# Fitting a nanobody to the DUF7716 domain-containing protein of *Paracoccus siganidrum*

The target is the DUF7716 domain-containing protein from *Paracoccus siganidrum*.

Target sequence, numbered from its first residue: MMTLRKALDQFEDLTWSDAIFIDRRQPINMDTVCLIHDPDDVEDEKVDLPDVAIELGFDYLMDVQSLQSICLNMREQMPDAKVEDIFRAFLFYLKNDAFIVIQ

Starting nanobody, numbered the same way: QVQLVESGGGSVQAGGSLRLSCAASGQIDSDYDLGWFRQAPGKEREGVAALLVFVRYTYYADSVKGRFTVSLDNAKNTVYLQMNSLKPEDTALYYCAATDDFPIFYLDPNEYDYWGQGTQVTVSA

Folding the sequences together gives this model.
């Protein structure tokens, strides 16, 4: 597990076939704890969550490919983007199901 | 659509606390994002705090970070601004604002469509 800050800062190192799970009951911020795990690692096919996510009370947020696409899109628009700028793009995507547009 | 009414302003000595309320007459749901703004005499309106409701994210101006807290009570359709460790520089007319379109720049007043009439906060030395 890692913080959302670390996941956004080191997004290129994440396994593309994984998904991100968080505690959806808590506020989202840079310190949010992320479970990054194979979403197909499910004991019962009728339950759509890995056992570790169930034990933590975490729910699916998005796949890693989507996170990586958000980060790459933001860096393309702002090559010197800081992790805070990428976090802004991430929040925009969560609300709008679309990439942020700067300018 | 949404009408906003601020309350809870007043006079306080430096170091004191106030809690502002912003009651909405229309339904505020997760599609709305909220902000607190202030304007001192002779100055431009400036952003103080934002609450992005759907994503559950709060953002603060550097000048108030650690002293002010924004929150929402869904049951009462009311947003709050808790202001602690108040300074004379916090003296201003405080506005609540809302938008149903995501504010790309959280504290830019041009991103917000609905405004209250304001409540005065005066902080004496």
């Amino acid at each position: 597990m890692m913080t959302l800050r670390k996941a956004l800062d080191q997004f290129e190192d994440l396994t593309w076939s994984d998904a991100i799970f968080i505690d959806r009951r808590q506020p989202i911020n840079m310190d949010t704890v992320c479970l990054i795990h194979d979403p197909d690692d499910v004991e019962d096919e009728k339950v759509d969550l890995p056992d570790v996510a169930i034990e933590l009370g975490f729910d699916y947020l998005m796949d890693v490919q989507s996170l990586q696409s958000i980060c790459l899109n933001m860096r393309e628009q702002m090559p010197d983007a800081k992790v805070e700028d990428i976090f802004r793009a991430f929040l925009f995507y969560l609300k709008n199901d679309a990439f942020i547009v700067i300018q | 659509q949404v009408q906003l009414v601020e309350s809870g302003g007043g006079s306080v000595q430096a170091g004191g606390s106030l809690r502002l309320s912003c009651a909405a007459s229309g339904q505020i749901d997760s599609d709305y994002d909220l902000g607190w703004f202030r304007q001192a005499p002779g100055k431009e309106r400036e952003g103080v705090a934002a609450l992005l409701v759907f994503v559950r994210y709060t953002y603060y101006a550097d000048s108030v970070k650690g002293r002010f807290t924004v929150s929402l009570d869904n049951a009462k359709n009311t947003v709050y601004l808790q202001m602690n460790s108040l300074k004379p520089e916090d003296t201003a007319l405080y506005y609540c604002a809302a938008t149903d379109d995501f504010p790309i720049f959280y504290l830019d007043p041009n991103e917000y469509d609905y405004w209250g009439q304001g409540t005065q906060v005066t902080v004496s030395a």

Everything below, structures and binding effects alike, is computed; none of these proteins was made or tested.

## CDR2 and CDR3 against the target helix

Trial 1 makes two substitutions in the starting nanobody: tyrosine in place of Arg56 in CDR2, and tryptophan in place of Tyr106 in CDR3. Arg56 lies against the target's Pro27, and Tyr106 against the target's Arg88. The pair is predicted to bind far more tightly, and it becomes the template. Tyr56 still covers Pro27, while Trp106 reaches Phe87 and Leu91 as well as Arg88. Nearby, the binder's Phe54 gains Leu91, and Val55 leaves Leu91 for Ile28, where the two backbones also hydrogen-bond. The larger aromatic surface of tryptophan probably helps, though the two changes are not separated.

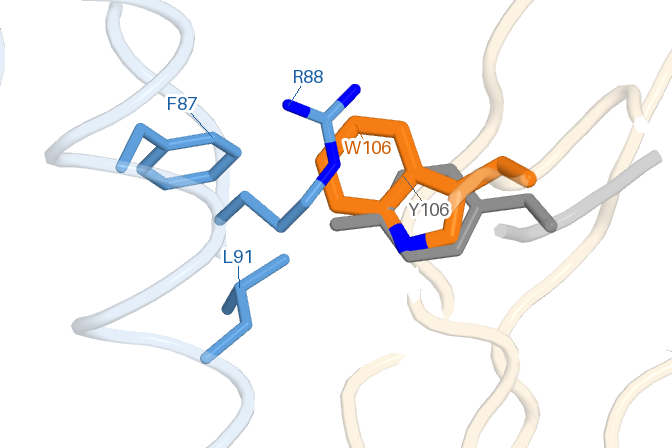
Tryptophan in place of Tyr106, with the old side chain in gray, the new one in orange and the target's Phe87, Arg88 and Leu91 in blue. Throughout, dashed lines are the polar contacts of just the one model drawn; the text counts only contacts that most of the models share.

Trial 2 puts isoleucine in place of Ser30 in CDR1 and phenylalanine in place of Tyr56. Ser30 sits at the margin, only just within reach of the target's Lys95; Tyr56 rests on Pro27. The double variant comes out behind in the prediction, so the template stands. Both new side chains keep the old contacts, which therefore do not explain the loss.

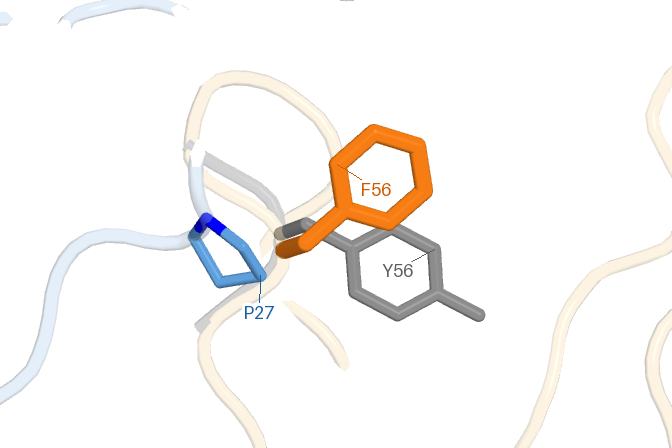
Phenylalanine in place of Tyr56, beside the target's Pro27.

Trial 3 tests glutamine in place of Phe102, a CDR3 residue that lies against Leu91, Phe92 and Lys95 of the target. The substitution is predicted to be roughly neutral, and the template is kept. Gln102 holds on to Phe92 and Lys95 but gives up Leu91. A polar, flexible side chain can perhaps be tolerated here because part of the surface it meets is itself polar.

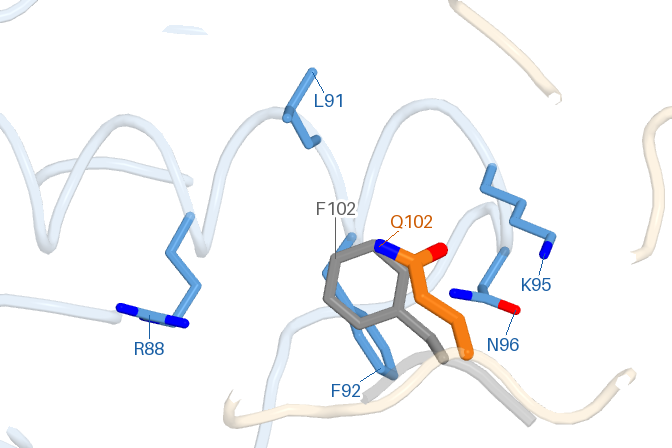
Glutamine in place of Phe102, with the target's Arg88, Leu91, Phe92, Lys95 and Asn96.

## The Phe54 and Val55 pair in CDR2

Trial 4 places leucine in place of Val55. In the template, this CDR2 valine touches the target's Ile28 and shares a backbone-to-backbone hydrogen bond with it. The variant is far inferior by the score, and the template does not change. The prediction no longer settles on a dependable placement of the nanobody, so there are no new contacts to compare. Since leucine is also hydrophobic, its extra size is the likelier problem.

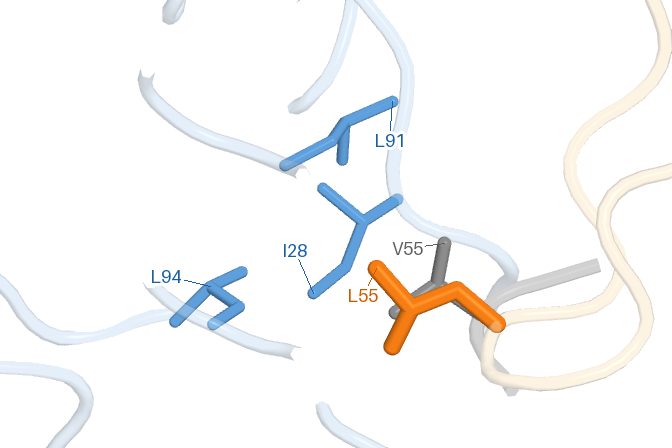
Leucine in place of Val55, with the target's Ile28, Leu91 and Leu94.

Trial 5 moves one residue back, with alanine in place of Phe54. The phenylalanine lies across the target's Leu91, Leu94 and the side chain of Lys95. Without it, the modelled interaction gets much weaker, and the template is retained. Again the model offers no trustworthy arrangement of the two proteins. Alanine removes nearly all of the hydrophobic bulk at this position, which plausibly accounts for the loss.

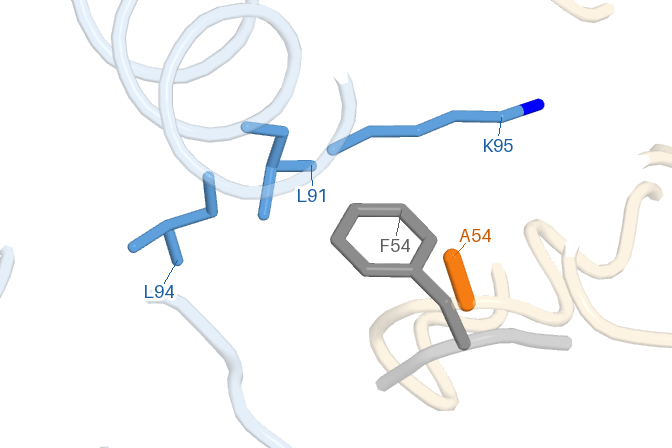
Alanine in place of Phe54, with the target's Leu91, Leu94 and Lys95.

Trial 6 combines isoleucine in place of Val55 with leucine in place of Phe102. The valine contributes its contact and backbone bond at Ile28; the phenylalanine covers Leu91, Phe92 and Lys95. Together the substitutions are predicted to be strongly deleterious, leaving the template as it was. No reliable complex emerges. Both replacements are hydrophobic, so greasiness alone does not seem to be enough; shape may matter, but the pair cannot show at which position.

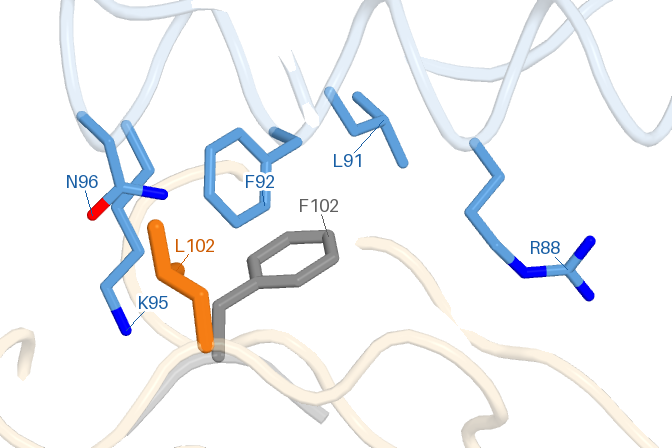
Leucine in place of Phe102, laid onto the earlier design's pose, with the target's Arg88, Leu91, Phe92, Lys95 and Asn96.

## Position 57, position 106 and CDR1

Trial 7 introduces phenylalanine in place of Tyr57 in CDR2 and phenylalanine in place of Trp106 in CDR3. Tyr57 touches the target's Asn29, Phe87 and Leu91; Trp106 touches Phe87, Arg88 and Leu91. The score barely distinguishes this variant from the template, which is not replaced. Phe57 keeps all its partners, whereas Phe106 keeps only Arg88, and the binder's Ile104 loses its contact with Phe92. The smaller ring at 106 likely explains its shorter reach, yet the overall prediction hardly moves.

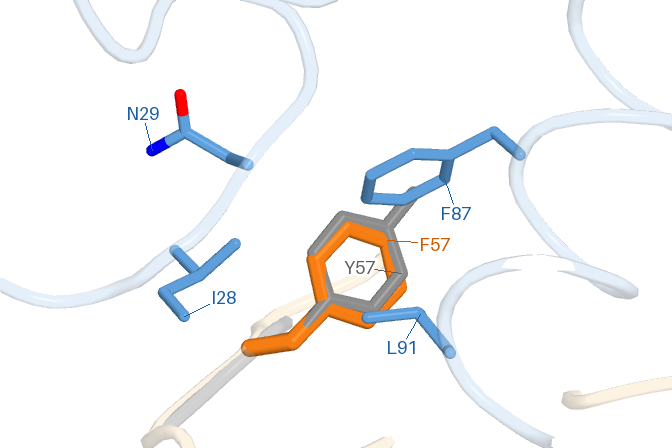
Phenylalanine in place of Tyr57, with the target's Ile28, Asn29, Phe87 and Leu91.

Trial 8 pairs phenylalanine in place of Tyr32 in CDR1 with asparagine in place of Val55. Tyr32 merely grazes Lys95, while Val55 has its established place at Ile28. The double variant is predicted to bind far more weakly, and the template carries on. The modelled complex loses its definition. A polar amide is a poor match for Ile28, which may contribute, although the change at 32 came along with it.

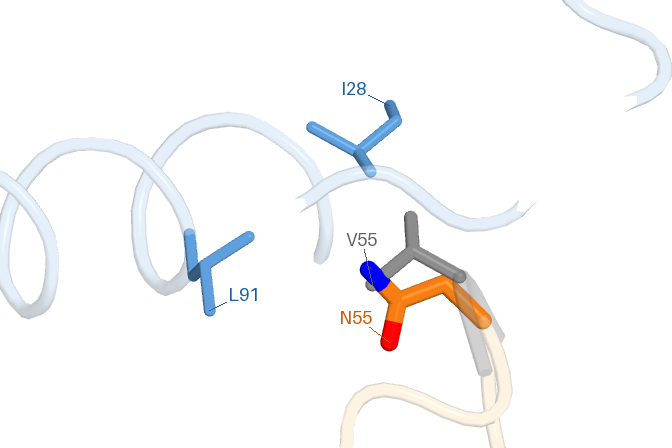
Asparagine in place of Val55, with the target's Ile28 and Leu91.

Trial 9 returns to CDR1 with glycine in place of Ser30, the marginal neighbor of Lys95. The result is a near tie, and the template remains in use. Gly30 has the same faint proximity to Lys95, consistent with a side chain that does little at the interface.

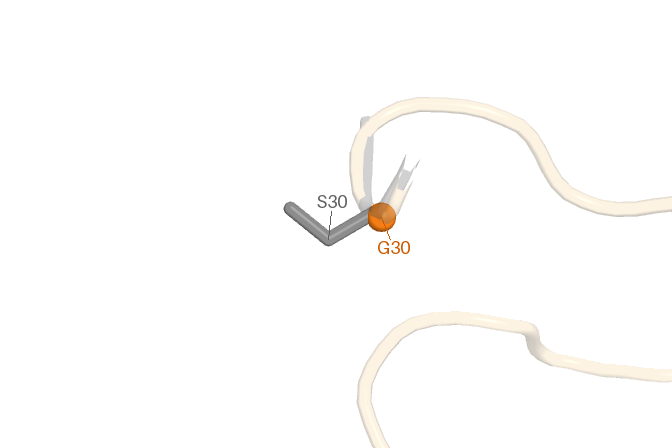
Glycine in place of Ser30, with no target residue close enough to be drawn.

## Hydrophobic side chains across CDR2 and CDR3

Trial 10 sets leucine in place of Tyr57 and tryptophan in place of Phe102. The tyrosine meets Asn29, Phe87 and Leu91, and the phenylalanine meets Leu91, Phe92 and Lys95. This combination falls far behind in the prediction, and the template is unchanged. The binding arrangement becomes uncertain. Losing the aromatic ring at 57 or adding bulk at 102 could be responsible; the trial does not tell them apart.

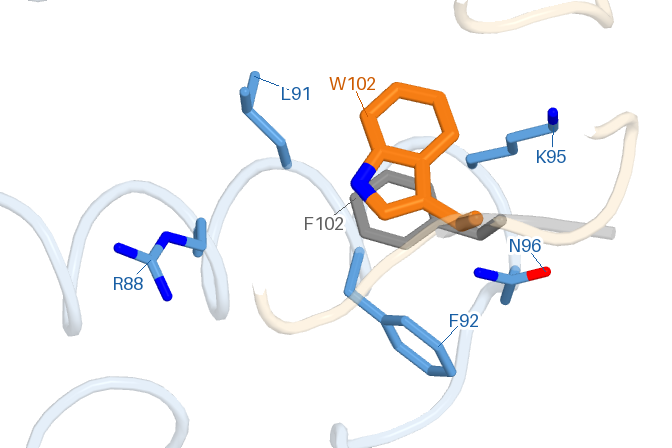
Tryptophan in place of Phe102, with the target's Arg88, Leu91, Phe92, Lys95 and Asn96.

Trial 11 brings leucine in place of Phe54 and tyrosine in place of Phe105. Phe54 covers Leu91, Leu94 and Lys95, while Phe105, in CDR3, comes only marginally close to Arg88. The modelled interaction weakens greatly, so the template holds. No convincing pose is found. Leucine is hydrophobic but lacks an aromatic face, a possible reason for the loss, though the change at 105 is not excluded.

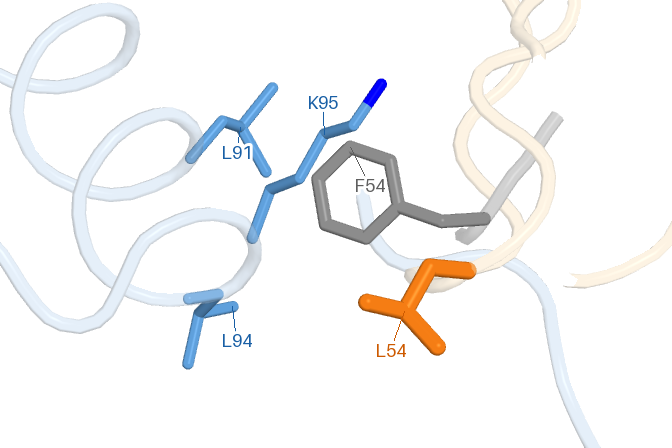
Leucine in place of Phe54, with the target's Leu91, Leu94 and Lys95.

## Lys95, Arg88 and the loops around them

Trial 12 substitutes alanine in place of Asp33 in CDR1 and, once more, tyrosine in place of Phe105. Asp33 forms a salt bridge with the target's Lys95; Phe105 is near Arg88 without a firm contact. The pair is superior by the score and becomes the new template. Ala33 has no lasting contact with the target, but the binder's Asp31 gives up its backbone hydrogen bond to Lys95 and forms a salt bridge with it instead. Tyr105 sits loosely near Arg88 and Ile102. One acidic partner may be enough for this lysine, though the gain cannot be assigned to either substitution.

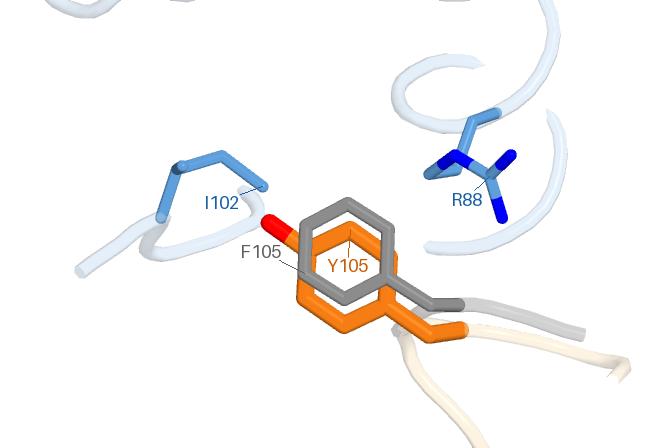
Tyrosine in place of Phe105, with the target's Arg88 and Ile102.

Trial 13 applies asparagine in place of Phe54 and methionine in place of Val55. In the new template Phe54 covers Leu94 and Lys95, and Val55 still engages Ile28 through its side chain and backbone. The outcome is a large predicted loss, and the template stays put. The model cannot place the nanobody with confidence. Asparagine forfeits hydrophobic surface and methionine is longer than valine; either could do harm.

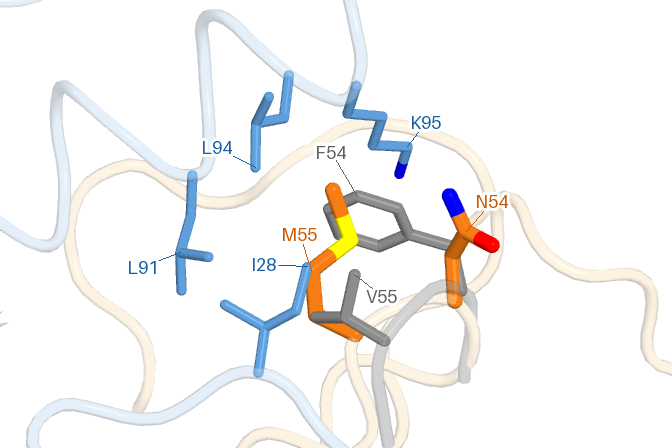
Methionine in place of Val55 and asparagine in place of Phe54, with the target's Ile28, Leu91, Leu94 and Lys95.

Trial 14 uses methionine in place of Leu52 and glutamine in place of Tyr57, both in CDR2. Leu52 is only peripherally near Leu91, whereas Tyr57 rests on Asn29, Phe87 and Leu91. Predicted binding is much weaker, and the template is not updated. The complex is again poorly defined. Glutamine cannot offer Phe87 and Leu91 an aromatic surface, a plausible cause, but the methionine may also play a part.

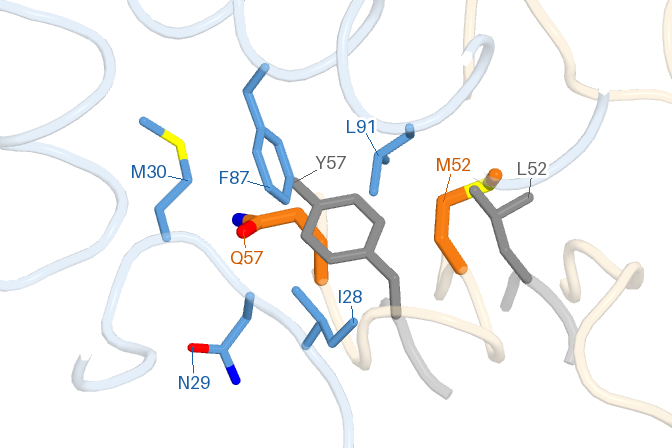
Glutamine in place of Tyr57 and methionine in place of Leu52, with the target's Ile28, Asn29, Met30, Phe87 and Leu91.

## The surface around Phe87

Trial 15 makes a single change, phenylalanine in place of Tyr57, the residue seated on Asn29, Phe87 and Leu91. It is predicted to be beneficial and supplies the next template. Phe57 keeps every one of those contacts, and the binder's Tyr105 now lies against Arg88. Tyrosine's hydroxyl has no recorded hydrogen bond to the target, so a less polar ring may simply suit this largely hydrophobic spot better.

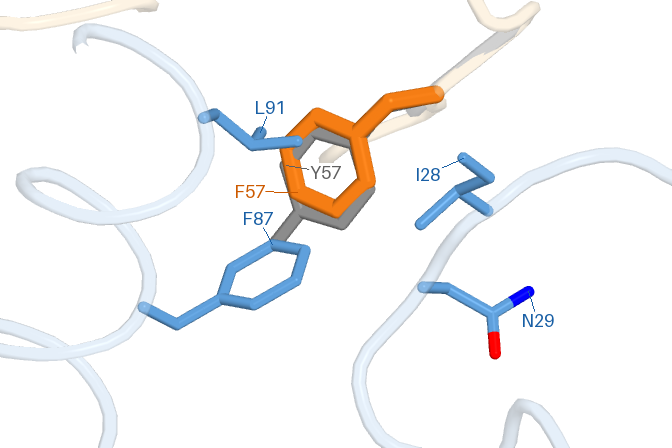
Phenylalanine in place of Tyr57, with the target's Ile28, Asn29, Phe87 and Leu91.

Trial 16 joins alanine in place of Pro103 with phenylalanine in place of Trp106, both in CDR3. Pro103 has no steady contact with the target; Trp106 spans Phe87, Arg88 and Leu91. The variant ranks far below the template, which is kept. Phe106 loses Phe87 but retains the other two. Elsewhere, Asp31 exchanges its salt bridge with Lys95 for a backbone hydrogen bond and packing, and the binder's Tyr59 loses both its hydrogen bond and its packing at Glu84. The smaller ring may cost contact, but the change at 103 prevents a firm assignment.

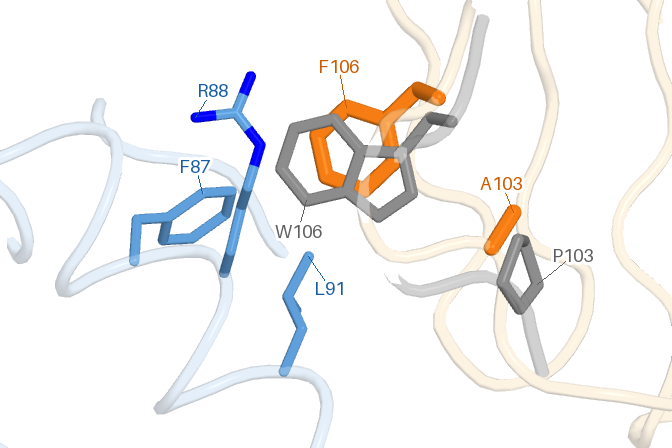
Phenylalanine in place of Trp106 and alanine in place of Pro103, with the target's Phe87, Arg88 and Leu91.

## The best design

The best design is the template from trial 15. It carries Ala33, Tyr56, Phe57, Tyr105 and Trp106, and is predicted to bind far more tightly than the starting nanobody, in a confidently modelled pose.

Final sequence: QVQLVESGGGSVQAGGSLRLSCAASGQIDSDYALGWFRQAPGKEREGVAALLVFVYFTYYADSVKGRFTVSLDNAKNTVYLQMNSLKPEDTALYYCAATDDFPIYWLDPNEYDYWGQGTQVTVSA

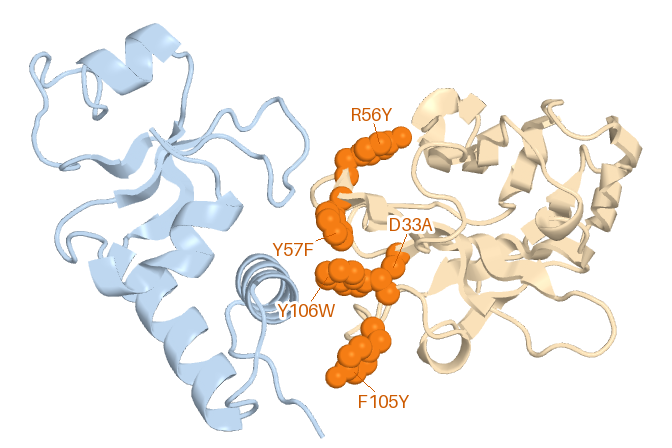
The whole final complex, with the target in pale blue, the binder in pale orange and the side chains that differ from the start as orange spheres.

## What this target wants from a binder

The predictions favor a hydrophobic CDR2 with closely specified shapes. Position 54 calls for phenylalanine over Leu94 and Lys95: alanine alone is heavily penalized, and leucine and asparagine appear only in failing pairs. Position 55 favors valine against Ile28. Leucine alone fails there, and isoleucine, asparagine and methionine fail in company. Position 57 wants an aromatic ring on Phe87 and Leu91, with phenylalanine preferred to tyrosine; leucine and glutamine are doubtful, having been tried only in pairs.

In CDR3, tryptophan at 106 offers broad contact with Phe87, Arg88 and Leu91. Its value is likely but not isolated, since phenylalanine there is neutral in one pair and costly in another. Position 102 is less clear: glutamine is tolerated, while leucine and tryptophan occur only in losing pairs.

For Lys95, an acidic residue at 31 appears useful, and a second at 33 seems dispensable. Tyrosine at 56 covers Pro27, and position 30 tolerates glycine. The changes to avoid first are trimming Phe54 and enlarging Val55, the two single substitutions with the largest predicted losses.